The target is a pyridoxamine 5'-phosphate oxidase-like protein from Pseudonocardiaceae: MYDSAGLQVLHREECLRLLSTVSIGRLVYTDRALPVVHPVVYALDGDAVVLRVPEGSATLAARDTIVAFEIDEVEPDLSKGWTVMVVGHLTEILDPEWLARVRRLPLASRGHGKQDHYLAVRLEVVSGRRIP

The starting design is a 93-residue minibinder: MTREEREAYAEGAREGFEAVYQRVMAEAEDVADPRKRRELKELLRALRANFFRQIDRTLRESGDDRLGFVSGVDLVQTFYEFMLEHNLEAALQ

Modelled complex:
Amino acid sequence: MYDSAGLQVLHREECLRLLSTVSIGRLVYTDRALPVVHPVVYALDGDAVVLRVPEGSATLAARDTIVAFEIDEVEPDLSKGWTVMVVGHLTEILDPEWLARVRRLPLASRGHGKQDHYLAVRLEVVSGRRIP
Amino acid sequence: MTREEREAYAEGAREGFEAVYQRVMAEAEDVADPRKRRELKELLRALRANFFRQIDRTLRESGDDRLGFVSGVDLVQTFYEFMLEHNLEAALQ
Repeated sequence: MYDSAGLQVLHREECLRLLSTVSIGRLVYTDRALPVVHPVVYALDGDAVVLRVPEGSATLAARDTIVAFEIDEVEPDLSKGWTVMVVGHLTEILDPEWLARVRRLPLASRGHGKQDHYLAVRLEVVSGRRIP
Repeated sequence: MTREEREAYAEGAREGFEAVYQRVMAEAEDVADPRKRRELKELLRALRANFFRQIDRTLRESGDDRLGFVSGVDLVQTFYEFMLEHNLEAALQ
């Protein structure tokens, strides 16, 4: 299926596969009036994008809000490429069993001795596009 | 994409968002508490204003990159439509 701009529309399954192929994306949330964009290292765990963030970070402060998350990979000459976006709730992972699982994910600590927190973006809306 | 094609794509996004906005605003009348109803409507209007501002910004900052432009518009539309629906649903509970 193609959109009106001639891009291939990706199904959820392909979007999920692509989400497992890169490790940095862009987290988007609003601060009352304005969008804020942060590049973040992430890992996919089932139907959630997982982040590891330090205590006191702006990203941690955005918990319990609706966010967007976006990844892409594009050739410099624009001959090939794709994007995937996710919209959903950003929540802190507090369940002990889920925490035990996500602590094994390849997410580097950047807390400089401070406590790290794990956050999940739920994959409530997923969409993607590819250059045909 | 040509400028004309980008403008047409953005206009489609605006029309799609406006349809969702009008439906959500109409459903907001079902919120029983007058204070909650007023607060919801004010939020919905702010979301609409921010949506149009971000679409305009995306169009102004766009170049020839078809994938970058389309994904930017789609992200803005999806994010703001989700926020409309979510805030309505939360207010009706």

The site is mostly a surface of β-strands. Target residues I66, A68, M85, V87 and V125 form a hydrophobic patch, with the charged E70, E124 and R129 nearby and loops contributing L7, A33 and L78. The binder lays helix 3 across these strands, while helix 2 meets the target around A33 and P35.

All structures and binding outcomes here are predictions from modelled interfaces, not measurements. Each design is compared with the baseline, the best design up to that point.

## Design 1: N50->S and D74->E

Binder N50, on helix 2, hydrogen-bonds to the backbone of target A33. D74, on helix 3, forms a salt bridge with target R129 but lies near the like-charged target D3. For binding to the target, N50->S with D74->E is predicted to be beneficial.

S50 keeps the hydrogen bond and packs against A33. E74 keeps the salt bridge, touches target M85 and hydrogen-bonds to target S127. The longer acid may reach more partners while avoiding D3, though either mutation could be responsible. Both enter the baseline.

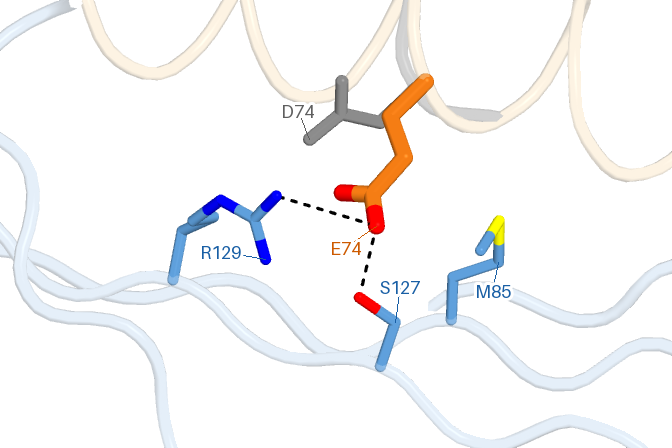
D74->E with target M85, S127 and R129, showing the old side chain in gray, the new one in orange and target residues in blue. The close-ups each come from a single predicted structure, whose polar contacts are dashed; only those that persist from model to model count as bonds in the text.

## Design 2: F82->R

F82, on binder helix 3, rests against target I66, V87, E124 and V125. If the binder is given F82->R, it is expected to bind the target better.

R82 still touches I66 and V87 and adds a salt bridge with E124. Arginine seems to suit this border, laying its hydrocarbon stem on the hydrophobic patch and offering its charged tip to the acid. The mutation is carried forward.

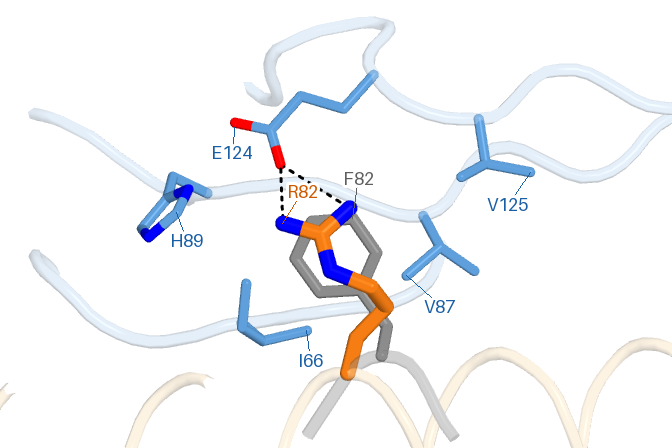
F82->R with target I66, V87, H89, E124 and V125.

## Design 3: S71->A

Binder S71, on helix 3, sits against target T83. The S71->A variant is predicted to bind about as strongly as the baseline.

A71 makes the same contact, which suggests that the serine hydroxyl contributes little. The baseline keeps S71.

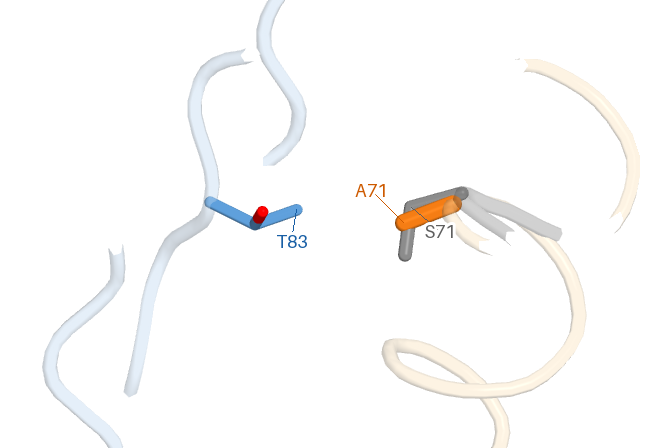
S71->A beside target T83.

## Design 4: D65->W and R82->W

Binder D65, in the loop before helix 3, touches target L78, while R82 pairs with target E124. The modelled effect of D65->W with R82->W on binding is very harmful.

The variant cannot be placed reliably on the target, so its contacts are unknown. Tryptophan cannot form the salt bridge, and its bulk may be hard to accommodate at either position. Neither mutation is kept.

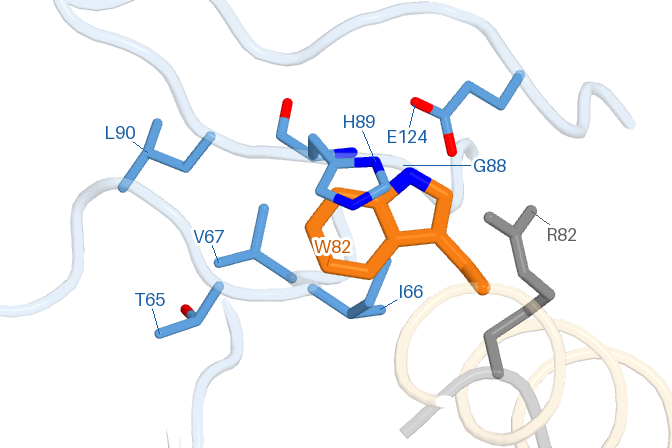
R82->W, laid onto the earlier design's pose, with target T65, I66, V67, H89 and E124.

## Design 5: E74->W and H86->Y

Binder E74 engages target M85, S127 and R129. H86, further along helix 3, touches target I66 and hydrogen-bonds to target H89. Given E74->W and H86->Y, the binder is expected to bind far worse.

W74 spreads over target M85, V87, V125 and S127 but loses the salt bridge and hydrogen bond. Y86 hydrogen-bonds to the backbone of target D64 instead of H89. Added packing may not repay the lost polar contacts, although the mutations cannot be judged separately. The baseline stands.

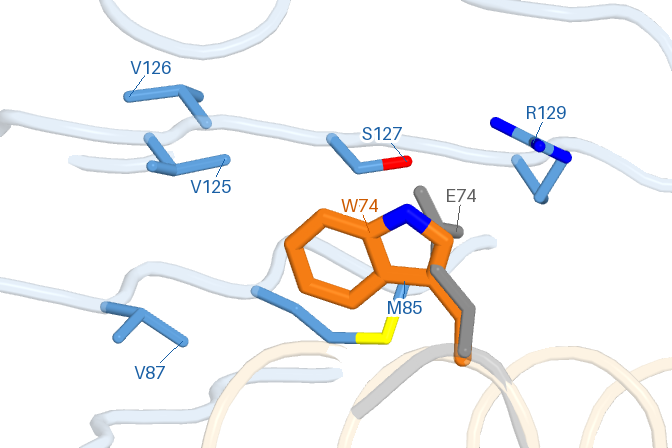
E74->W with target M85, V87, V125, S127 and R129.

## Design 6: S50->T

Binder S50 hydrogen-bonds to the backbone of target A33. The S50->T variant is computed to bind about as strongly as the baseline.

T50 only grazes target A33, L34 and P35, while binder Y80 picks up a hydrogen bond to the A33 backbone. One bond may compensate for the other. S50 stays.

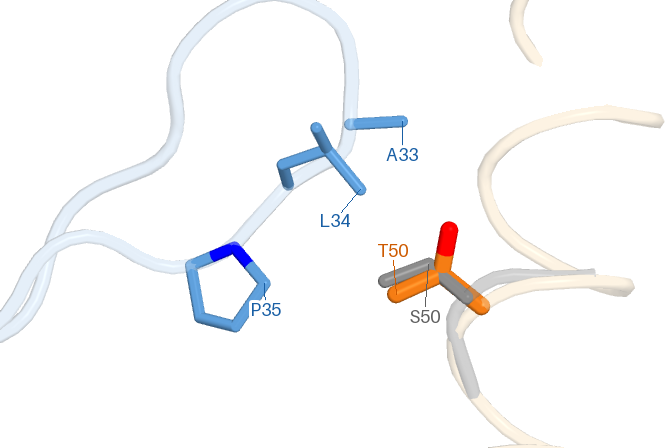
S50->T beside target A33, L34 and P35.

## Design 7: T78->I

T78, on binder helix 3, lies on target M85, V87 and V125. For binding, T78->I is predicted to be inconsequential.

I78 keeps V87 and V125 but loses M85. Both side chains are β-branched and seem to serve similarly, with no evident reward for greater hydrophobicity. T78 is retained.

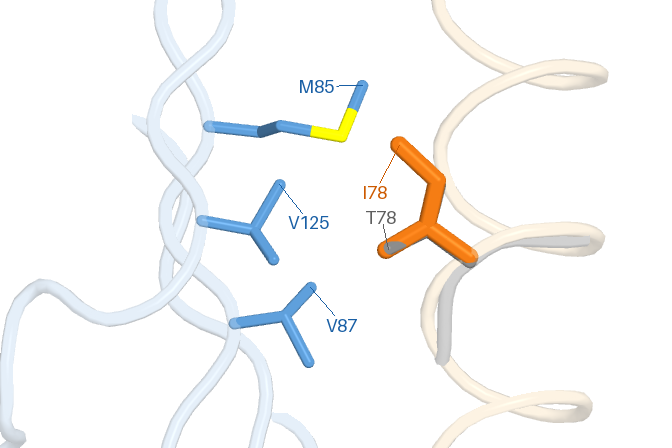
T78->I with target M85, V87 and V125.

## Design 8: E74->H and R82->K

Binder E74 and R82 form salt bridges with target R129 and E124, respectively. With E74->H and R82->K, the binder is expected to bind worse.

H74 preserves the contacts with target M85 and S127, and K82 those with target I66 and V87, but both salt bridges disappear. That loss is a plausible cause: histidine is mostly neutral, and lysine has less reach than arginine. The pair is set aside.

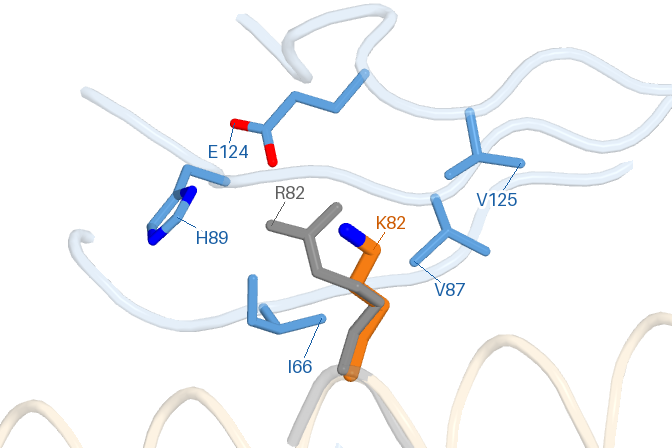
R82->K with target I66, V87, H89, E124 and V125.

## Design 9: L75->M

Binder L75, in the middle of the helix 3 interface, nestles against target A68, E70 and M85. The L75->M variant is predicted to bind less strongly.

M75 touches the same residues, so the contacts do not explain the drop. Branched leucine may simply fit better than flexible methionine. L75 remains.

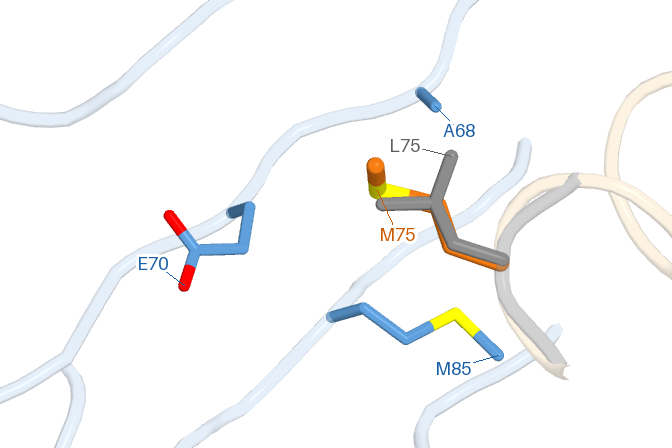
L75->M with target A68, E70 and M85.

## Design 10: F79->W

F79, a turn further along binder helix 3, is surrounded by target V28, Y29, T30, I66, V67 and A68. For binding to the target, F79->W is computed to be severely harmful.

The modelling yields no trustworthy bound arrangement. The larger indole ring probably exceeds the space that phenylalanine fills. The baseline keeps F79.

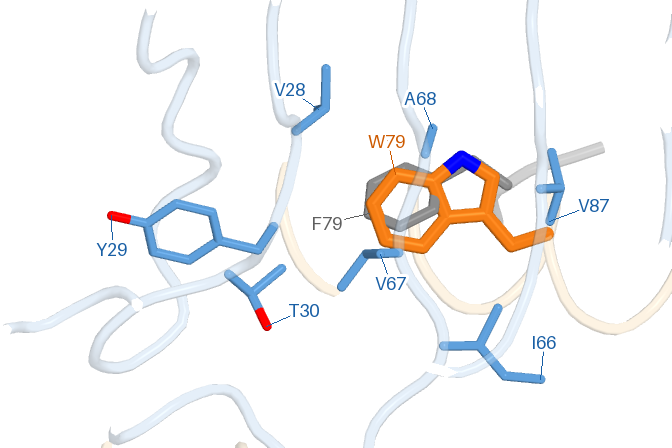
F79->W with target V28, Y29, T30, I66, V67, A68 and V87.

## Design 11: E74->S and L75->P

Binder E74 reaches target M85, S127 and R129, and L75 covers target A68, E70 and M85. If the binder is given E74->S and L75->P, it is predicted to bind worse.

S74 scarcely reaches R129, and P75 retains only M85. Both side chains are shorter, and proline may also disturb the helix because it lacks a backbone NH. Neither is carried forward.

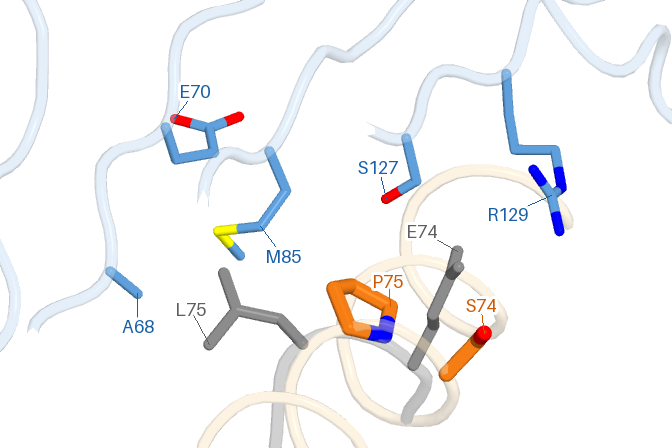
L75->P and E74->S with target A68, E70, M85, S127 and R129.

## Design 12: D64->N

The binder's D64, a loop residue, only brushes target L78. The D64->N variant is expected to bind about as strongly as the baseline.

N64 is just as peripheral, so the charge here appears to matter little. The baseline is unchanged.

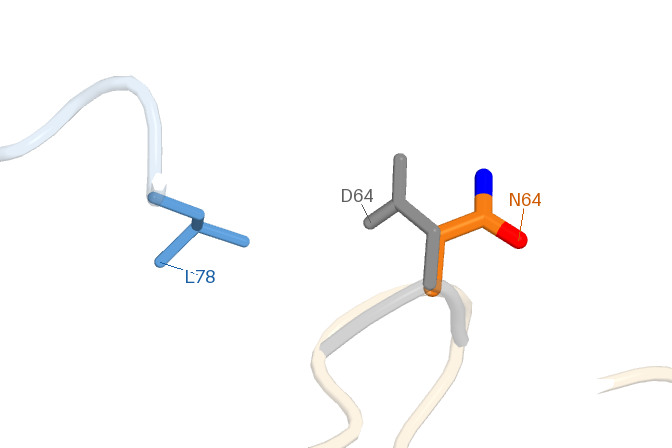
Binder D64->N near target L78.

## Design 13: Q54->E and Y80->F

Binder Q54, on helix 2, leans on target P35, while Y80, on helix 3, makes only glancing contact with target A33 and P35. For binding, Q54->E with Y80->F is predicted to be beneficial.

E54 keeps its contact, and F80 now packs against P35. Removing the hydroxyl may let the ring settle on the proline, a common partner for aromatics, but E54 could contribute too. Both mutations join the baseline.

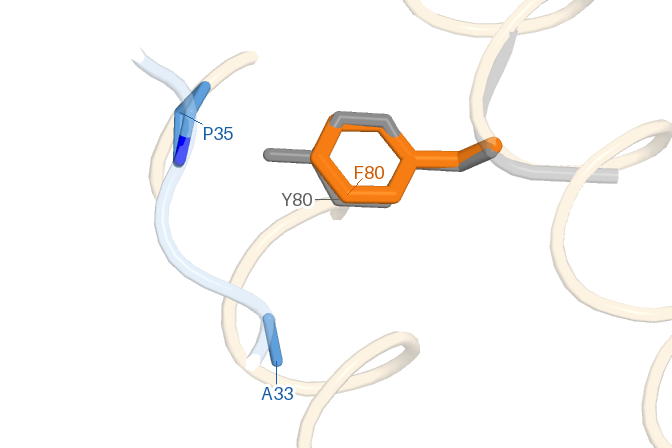
Y80->F with target A33 and P35.

## Design 14: T58->I and L75->R

Binder T58, on helix 2, has no consistent contact with the target, whereas L75 touches target A68, E70 and M85. Given T58->I and L75->R, the binder is expected to bind far worse.

I58 stays off the interface. R75 keeps A68 and M85 and forms a salt bridge with E70. Partly burying a charge may cost more than that bridge returns, though an effect of I58 cannot be excluded. Both are dropped.

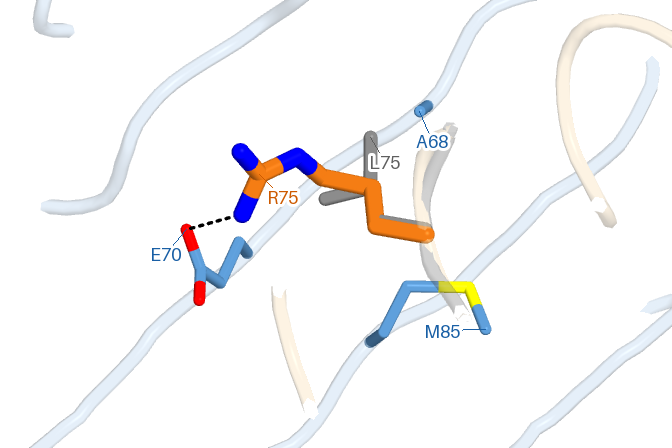
L75->R with target A68, E70 and M85.

## Design 15: F80->Y and R82->M

Binder F80 rests on target P35, and R82 lies across target I66 and V87 to pair with E124. The variant with F80->Y and R82->M is predicted to bind much less strongly.

Y80 returns to a marginal contact. M82 packs against target I66, V87, E124 and V125 without a salt bridge, as F82 did. Each mutation removes an interaction, so both may contribute. F80 and R82 stay.

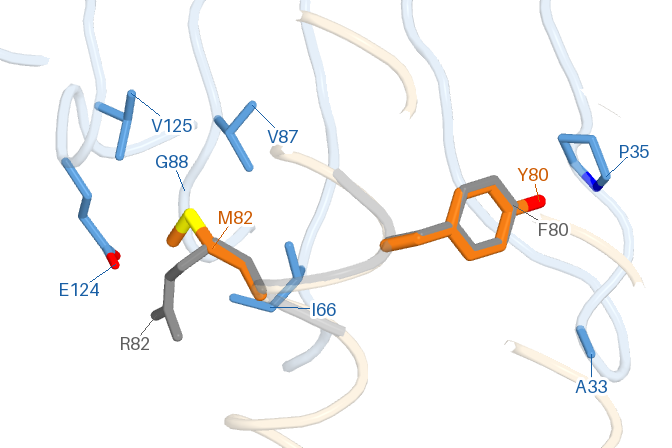
R82->M and F80->Y with target A33, P35, I66, V87, E124 and V125.

## Design 16: Y9->Q and L67->Q

Binder Y9, on helix 1, hardly reaches target S4. L67, early in helix 3, sits among target L7, G81, W82, T83, R129 and I131. The computed effect of Y9->Q with L67->Q on binding is very harmful.

No dependable model of the complex emerges. A polar amide in leucine's largely nonpolar surroundings is the likelier cause, although losing Y9 could affect the binder's fold. The baseline stands.

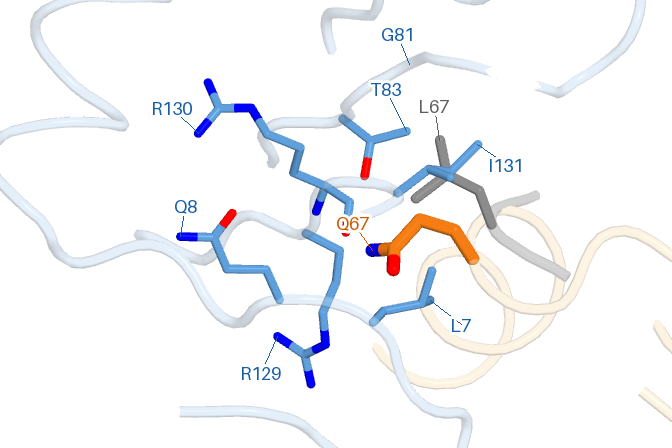
L67->Q, laid onto the earlier design's pose, with target L7, G81, T83, R129 and I131.

## Design 17: F79->V

Binder F79 spans the target strands carrying V28 to T30 and I66 to A68. With F79->V, the binder is expected to bind worse.

V79 touches only target V67, A68 and V87, and binder F80 loses its hold on target P35. Taken with the tryptophan result, this suggests a pocket sized for phenylalanine, which is retained.

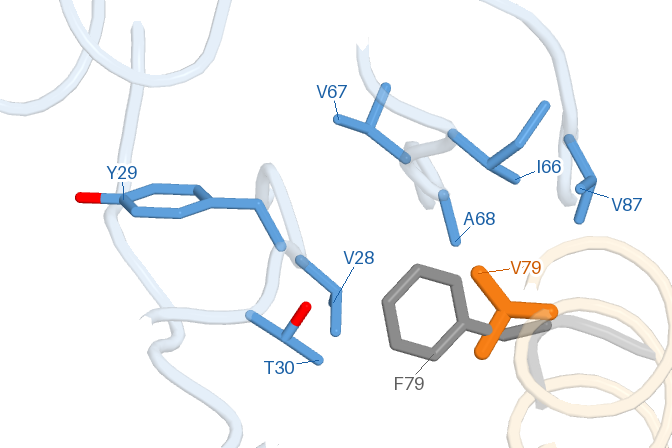
F79->V with target V28, Y29, T30, I66, V67, A68 and V87.

## Design 18: V70->Y

V70, on binder helix 3, contacts target L7. The V70->Y variant is predicted to bind less strongly.

Y70 keeps L7 and reaches target D3 and A5, while binder R66 loses contact with A5. The ring may crowd this target loop despite touching more of it. V70 remains.

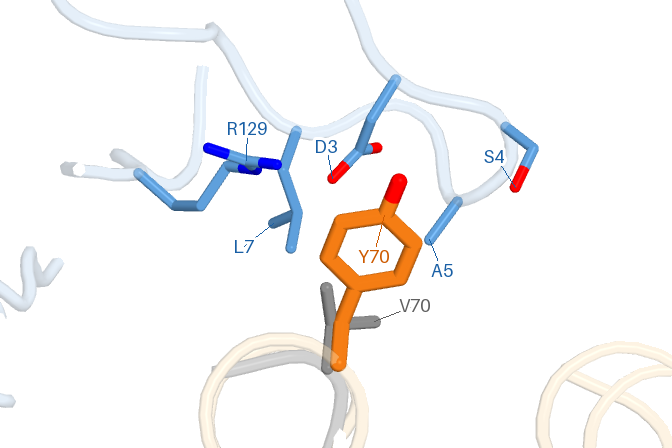
V70->Y with target D3, S4, A5, L7 and R129.

## Design 19: M83->T

Binder M83, on helix 3, lies against target T30 and I66. For binding to the target, M83->T is predicted to be beneficial.

The new threonine only skims those residues, but contacts appear elsewhere. Binder R66 and H86 hydrogen-bond to the backbones of target G6 and D64, respectively, and binder V70 meets target R129. A smaller side chain may let the whole helix seat better. The mutation is kept.

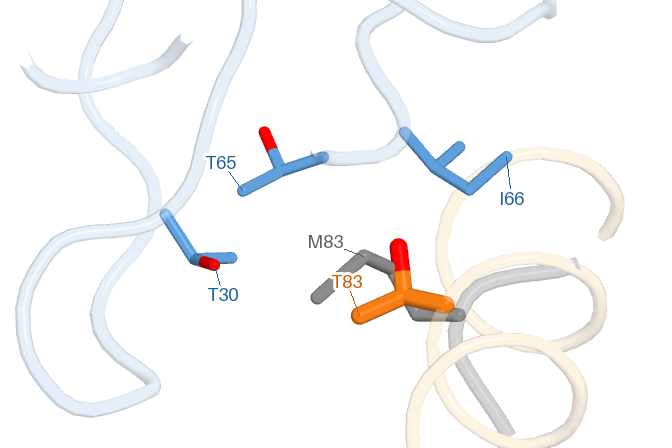
Binder M83->T with target T30, T65 and I66.

## What the target wants

Design 19 is the best overall, carrying N50->S, Q54->E, D74->E, Y80->F, F82->R and M83->T. Its interface is modelled with confidence, and it is predicted to bind far better than the start.

Its sequence is: MTREEREAYAEGAREGFEAVYQRVMAEAEDVADPRKRRELKELLRALRASFFREIDRTLRESGDDRLGFVSGVELVQTFFERTLEHNLEAALQ

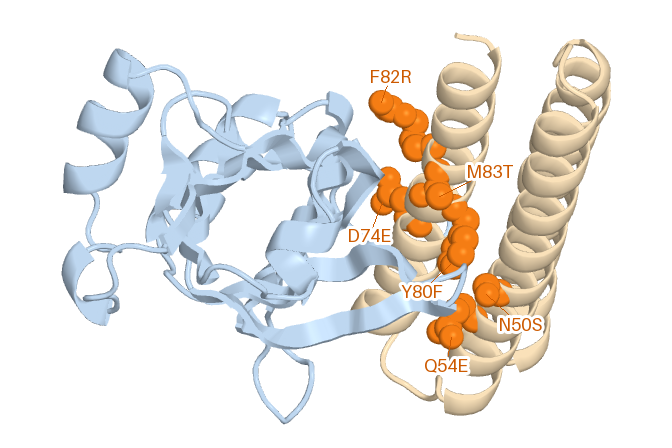
The final complex, with the target in pale blue, the binder in pale orange and side chains that differ from the start as orange spheres.

The predictions favor a closely fitted hydrophobic face on binder helix 3, with leucine at 75, phenylalanine at 79 and probably leucine at 67. Beside it, they favor long, complementary charges: glutamate at 74 for target R129 and S127, and arginine at 82 for target E124.

Compact side chains are preferred at binder positions 70 (valine) and 83 (threonine). Binder E54 and F80 are favored as a pair against target P35, while positions 50, 64, 71 and 78 tolerate the modest changes tried.

In the binder, the predictions argue against resizing F79, replacing L75, adding bulk at 70, putting polar groups into the hydrophobic face, or trading the salt bridges for extra packing.